# Mutating a minibinder against a VapB-type antitoxin

The target was a VapB-type antitoxin from Sulfolobales.

Target sequence: METIKVKLSSGKEISIDENAVAILNKYARTMLTLEELARELNLASWEEAYELINSVPSWILWTPLEIYKRS

Starting binder: MSEEELQELVLDTIESAIHYAERNGASEEEIKALQALFDRVEEKKSGEGALEILDEMLEIVSSEDLKKMINFSKKALQ

The two are predicted to dock like this:
Amino acid sequence: METIKVKLSSGKEISIDENAVAILNKYARTMLTLEELARELNLASWEEAYELINSVPSWILWTPLEIYKRS
Amino acid sequence: MSEEELQELVLDTIESAIHYAERNGASEEEIKALQALFDRVEEKKSGEGALEILDEMLEIVSSEDLKKMINFSKKALQ
């Protein structure tokens, strides 16, 4: 199981693990705001969450968690 | 993996594609085709032919993001 890592412009590196995928799936499928997304991912701000979702390969947001866990 | 678990994974993948299509304004034709595929797989009550079902999804979806998700799923299920 390889974990995708995303590096933000600040230099911060975020690992897209199973917990992150679950939360990103939630963001893609619901009315979760960027502020709520930042809180769930423990990011400093909605701006960081915005950068993150634009940096993550978008197909990961839509990949079911159980599929991701098997990769 | 049991046939039931495989069926559930395939259904989840189709459902994810439907959500994407609805949110991103895909054609009614694409959404209906995905819904029909979902119903057919659900009625099947088995995971047999999972890779073939994913190939059918590739023929239906127009989005490159969905195609990448489906191909990733195929790889994960092989």
């Amino acid at each position: 199981m390889e974990t995708i890592k995303v590096k933000l412009s600040s230099g911060k590196e975020i690992s897209i693990d199973e917990n992150a995928v679950a939360i990103l799936n939630k963001y893609a499928r619901t009315m979760l705001t960027l502020e709520e997304l930042a809180r769930e991912l423990n990011l400093a701000s909605w701006e960081e969450a915005y950068e993150l979702i634009n940096s993550v390969p978008s197909w990961i947001l839509w990949t079911p968690l159980e599929i991701y866990k098997r990769s | 993996m049991s046939e039931e678990e495989l069926q559930e994974l395939v259904l989840d993948t189709i459902e994810s594609a439907i959500h994407y299509a609805e949110r991103n304004g895909a054609s009614e034709e694409e959404i209906k085709a995905l819904q029909a595929l979902f119903d057919r797989v659900e009625e099947k009550k088995s995971g047999e032919g999972a890779l073939e079902i994913l190939d059918e999804m590739l023929e239906i979806v127009s989005s490159e993001d969905l195609k990448k998700m489906i191909n990733f799923s195929k790889k994960a299920l092989q």

All the structures and outcomes below are a model's predictions, plausible but not verified by experiment.

## Design 1: D12N

D12N ranked lower than the starting binder, which remained the parent. The aspartate in binder helix 1 had rested against P64, in a target loop. With asparagine, the complex could not be placed reliably, leaving no new contacts to compare. The swap removed a negative charge with little change in size, but the proline contact did not explain why that would matter.

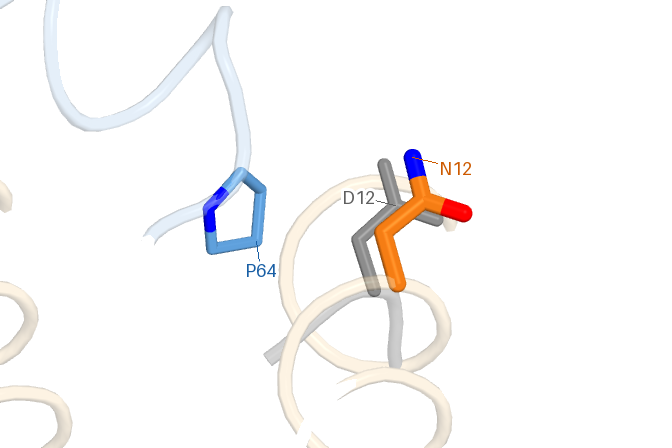
D12N beside target P64, with the old side chain in gray, the new one in orange and the target's residues in blue. These views use one predicted model apiece and draw its polar contacts as dashes; only those that persist from model to model count as bonds in the text.

## Design 2: T13V

T13V was predicted to be beneficial and became the new parent. The threonine in helix 1 had only grazed target P64 and I67, whereas valine sat snugly against both. Valine has nearly the same shape, with a methyl in place of the hydroxyl, so the gain probably came from matching a nonpolar side chain to a nonpolar patch.

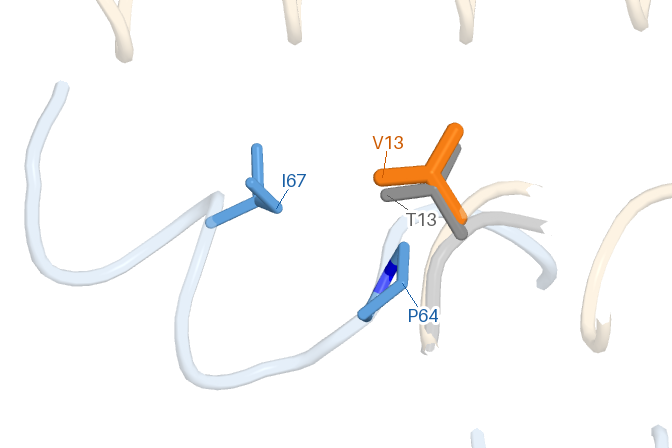
T13V with target P64 and I67.

## Design 3: L9V

Shortening L9 to valine lowered the ranking, and the mutation was dropped. From helix 1, leucine had stretched along target E66, I67 and R70. Valine kept E66 and I67 but no longer reached R70, and elsewhere binder F72 lost touch with the target's M1. Being nonpolar was apparently not enough without leucine's length.

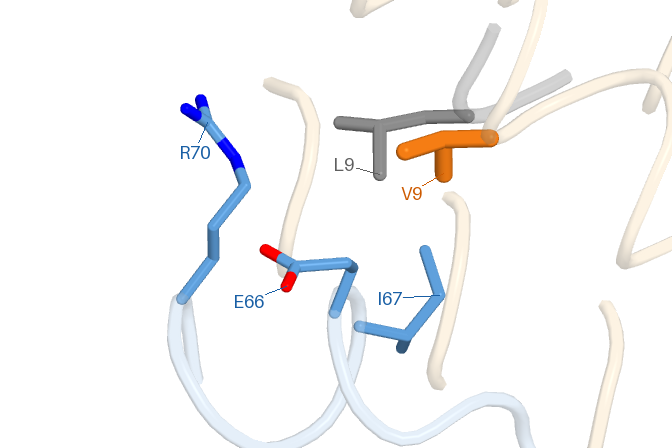
L9V with target E66, I67 and R70.

## Design 4: F72S

The F72S design ranked below the parent and was set aside. The phenylalanine in helix 4 had been nestled among target M1, W59, T63, I67, Y68 and S71. Serine only brushed W59, I67 and S71. A small polar group could hardly replace the surface of an aromatic ring, and probably left this largely hydrophobic site unfilled.

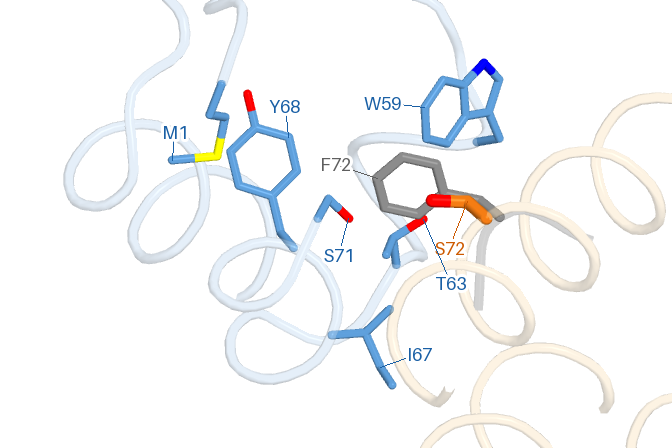
F72S with target M1, W59, T63, I67, Y68 and S71.

## Design 5: A76V

A76V ranked higher and was carried forward alongside T13V. Alanine, near the end of helix 4, had made only glancing contact with target I67, R70 and S71. Valine's extra methyl groups brought it firmly against the same residues, which suggested that there had been a small gap to fill.

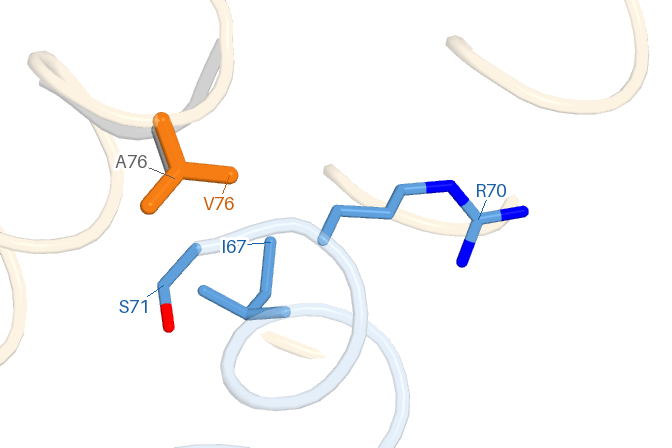
A76V with target I67, R70 and S71.

## Design 6: F72Y

F72Y was predicted to be deleterious, so phenylalanine stayed. Tyrosine preserved the ring's contacts with target W59, T63, I67 and S71, and added a hydrogen bond to S71. However, it lost the target's M1, and binder R23 stopped leaning on target W62. The new bond may not have repaid the lost packing or the cost of taking a hydroxyl out of water.

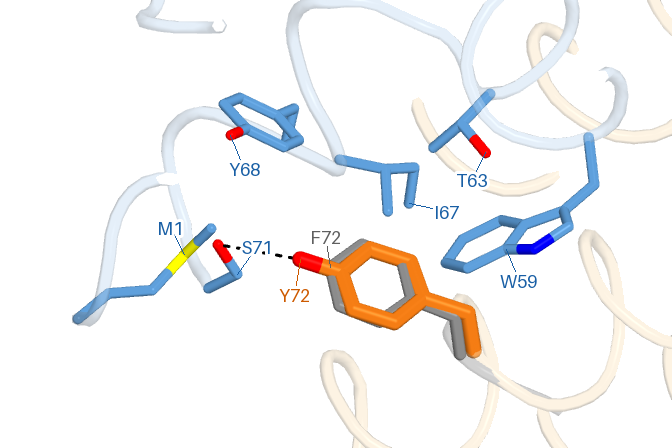
F72Y with target M1, W59, T63, I67, Y68 and S71.

## Design 7: A21S+R23K

Together, A21S+R23K ranked above the parent, and both helix 1 mutations were kept. Position 21 had no consistent contact with the target as either alanine or serine. R23 had hydrogen-bonded to the backbone of target A28 and lain against W62. In this model, K23 kept only the W62 contact.

Lysine retained a positive charge and a hydrocarbon stem suited to lying on a tryptophan ring, but the contacts offered no explanation for the improvement. Neither mutation was tried alone, so neither could take the credit.

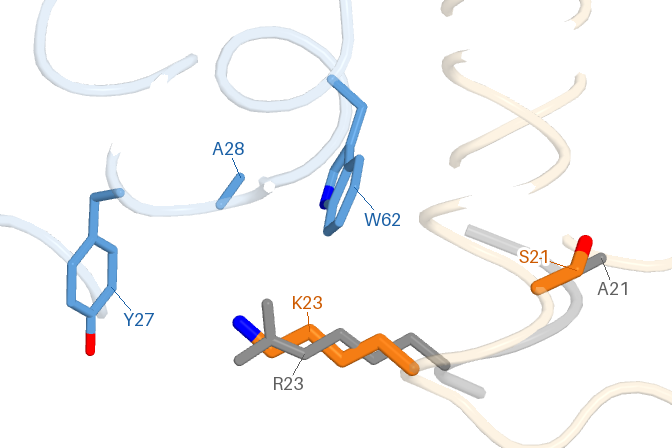
A21S+R23K with target Y27, A28 and W62.

## Design 8: L9E

L9E came out lower in the ranking and was not retained. Glutamate formed a salt bridge with target R70, and the binder's M1 also gained contact with that arginine. But the new carboxylate sat close to the like charge of target E66, and leucine's contact with I67 was gone. Repulsion and lost hydrophobic packing plausibly outweighed the ion pair.

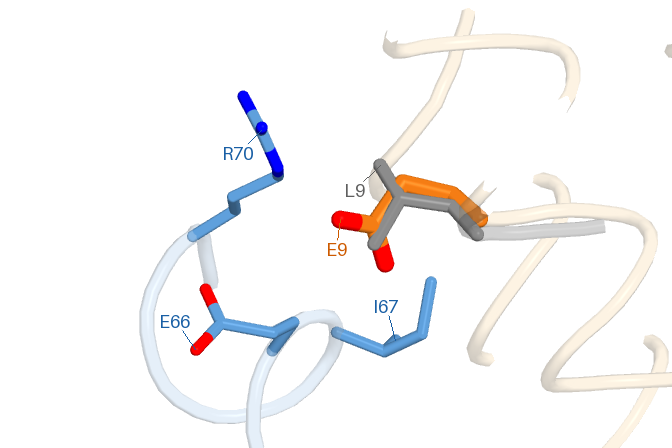
L9E with target E66, I67 and R70.

## Design 9: L9F

L9F ranked far lower, leaving the parent unchanged. Phenylalanine lay against target I67 and R70 but gave up leucine's contact with E66. Elsewhere, binder L77 lost target I67, while binder M1 and M69 picked up target R70 and W62, respectively. These shifts suggested that the larger, rigid ring disturbed the surrounding fit, although they did not fully account for the size of the drop.

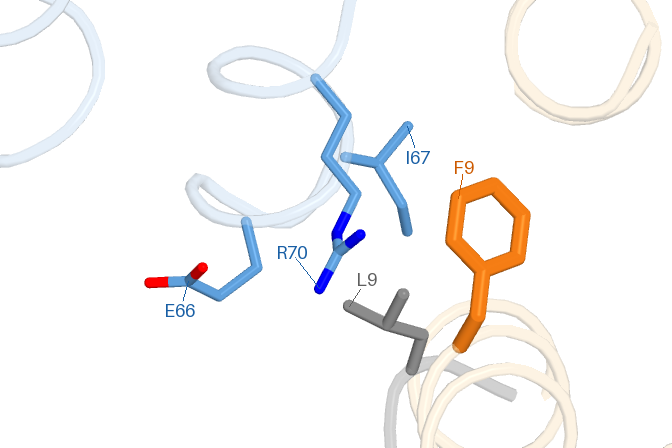
L9F with target E66, I67 and R70.

## Design 10: D12T+S16E

The pair D12T+S16E was predicted to be strongly deleterious and was discarded. Threonine at position 12 still rested on target P64, as aspartate had. One turn along helix 1, S16 had hydrogen-bonded to target R29 and the backbone of W62 while touching P64. Glutamate kept P64 and made a salt bridge with R29, but lost the backbone bond.

A short hydroxyl side chain may suit this spot because it can serve both polar partners at close range. Still, the loss could not be pinned on S16E, especially since replacing D12 alone had already lowered the ranking.

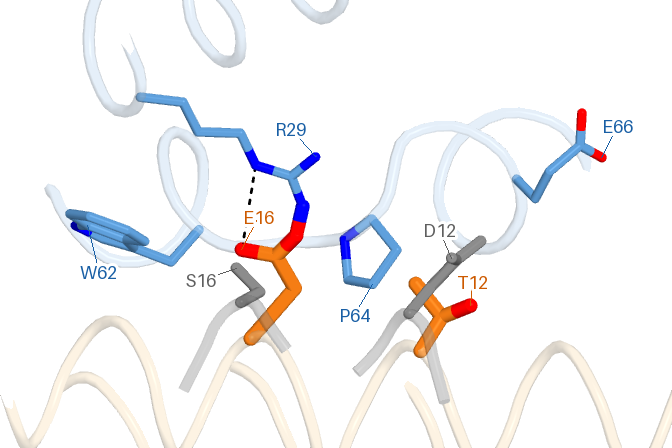
D12T+S16E with target R29, W62, P64 and E66.

## Design 11: L9Q

With L9Q the design ranked lower, and leucine was retained. Glutamine only skimmed target E66, I67 and R70, all of which leucine had contacted closely, although the binder's M1 gained a contact with R70. Since glutamine is neutral, charge repulsion could not explain every loss at position 9. Taken together, the variants pointed to a need for both leucine's shape and its nonpolar character.

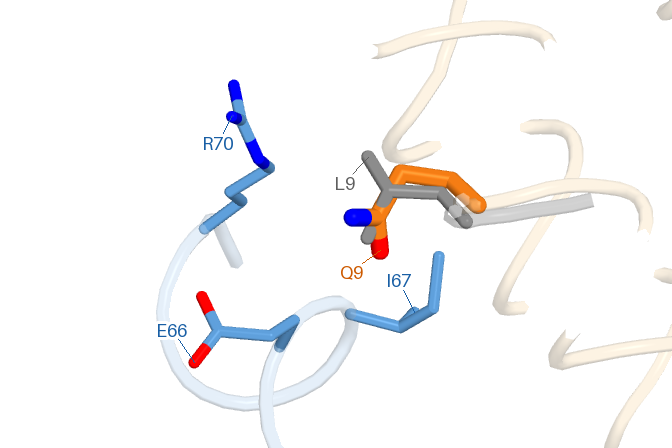
L9Q with target E66, I67 and R70.

## Design 12: M69L

The prediction for M69L was deleterious, and the parent stood. Methionine in helix 4 had lain against target T63. Leucine kept that contact and added W62, so the contacts alone did not explain the result. One possibility was that the flexible, unbranched methionine fitted more comfortably than a branched side chain.

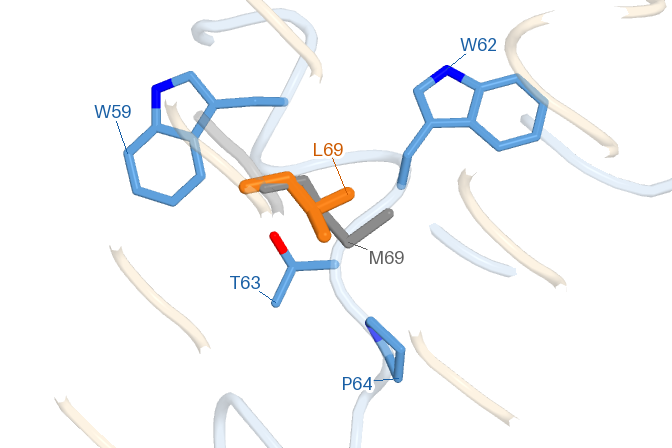
M69L with target W59, W62, T63 and P64.

## Design 13: F72Y

F72Y, now on the parent carrying A21S+R23K, again ranked lower and was dropped. As before, tyrosine hydrogen-bonded to target S71 and kept the ring's contacts with W59, T63, I67 and S71, but lost the target's M1. No contact was lost elsewhere this time, which strengthened the inference that the hydroxyl itself was a poor fit.

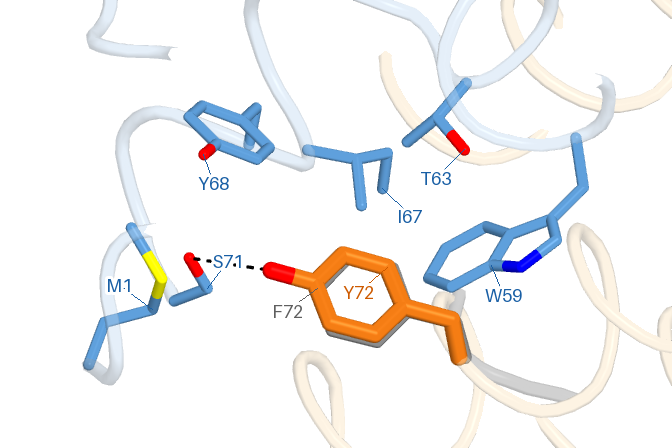
F72Y with target M1, W59, T63, I67, Y68 and S71.

## Design 14: H19M

H19M moved the design higher in the ranking, making it the parent. Histidine in helix 1 had rested against target R29, and methionine held that contact while also reaching W62. Its flexible, nonpolar chain was well suited to lying between an arginine and an indole ring, which probably explained the gain. The improvement came even though binder D65 lost its hydrogen bond to target S58.

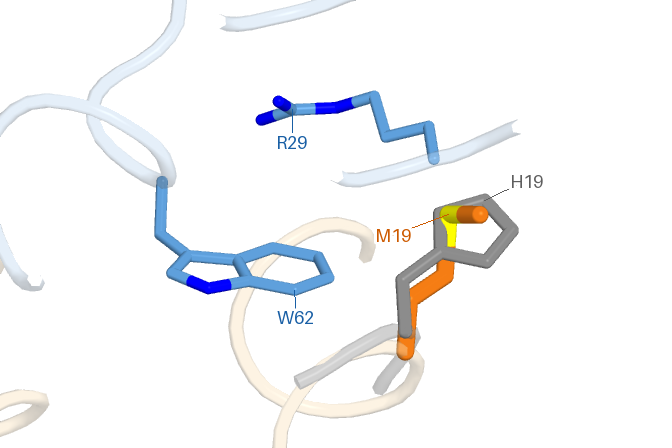
H19M with target R29 and W62.

## Design 15: L77K

L77K was predicted to be deleterious and was not carried forward. Leucine at the end of helix 4 had covered part of target I67, whereas lysine left I67 and only grazed R70. Binder V76 also lost target S71, though binder M69 gained W62. The likely cost was the loss of hydrophobic cover, and a positive charge near the target's arginine was unlikely to help.

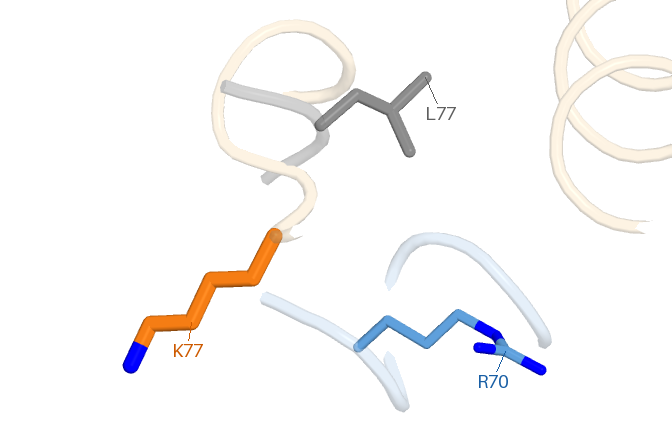
L77K with target R70, shown with the old binder laid onto the new pose.

## Design 16: F72W

F72W ranked far below the parent and was rejected. Tryptophan still met target M1, W59 and S71 but lost T63, I67 and Y68, suggesting that the larger ring system could not settle where phenylalanine had. Binder D65 regained its hydrogen bond to target S58 and binder M69 touched W62, but these evidently did not compensate.

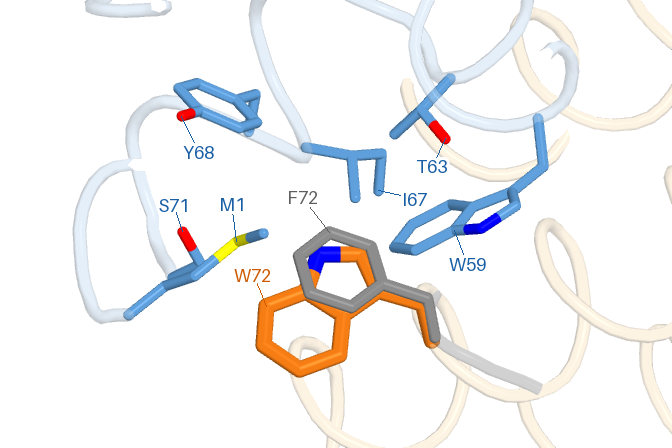
F72W with target M1, W59, T63, I67, Y68 and S71.

## The final design

The best binder was design 14, carrying T13V+H19M+A21S+R23K+A76V. It ranked far higher than the start, and its interface was predicted with confidence. In its final model, binder K23 did make the hydrogen bond to the backbone of target A28 that R23 had originally formed.

Final binder: MSEEELQELVLDVIESAIMYSEKNGASEEEIKALQALFDRVEEKKSGEGALEILDEMLEIVSSEDLKKMINFSKKVLQ

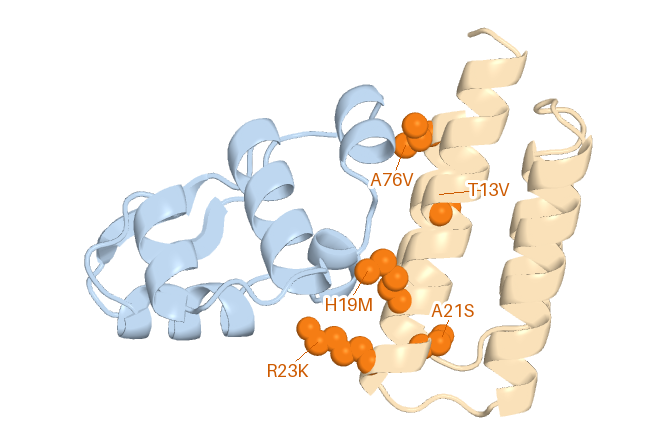
The whole final complex, with the target in pale blue, the binder in pale orange and the side chains that differ from the start as orange spheres.

## What this target wants from a binder

The predictions favored closely fitted nonpolar side chains around target I67, supplied by L9 and V13 from binder helix 1 and by F72, V76 and L77 from helix 4. Valine suited positions 13 and 76, where the original residues had scarcely reached the target. Leucine at 9 and phenylalanine at 72 outranked every replacement tried, whether smaller, larger or more polar.

Around target R29, W62, T63 and P64, the models favored flexible methionines at binder positions 19 and 69, and keeping aspartate at 12. Binder S16 supplied hydrogen bonds to R29 and the W62 backbone, while Y20 and K23 lay against W62 and K68 against W59. The preferences at 16 and 23 were less certain because those positions changed only in pairs, and 20 and 68 were never varied.

The changes to avoid, according to these predictions, were bulkier rings at 9 or 72, charged residues at 9 or 77, and trading a well-fitted hydrophobic contact for a hydrogen bond or salt bridge.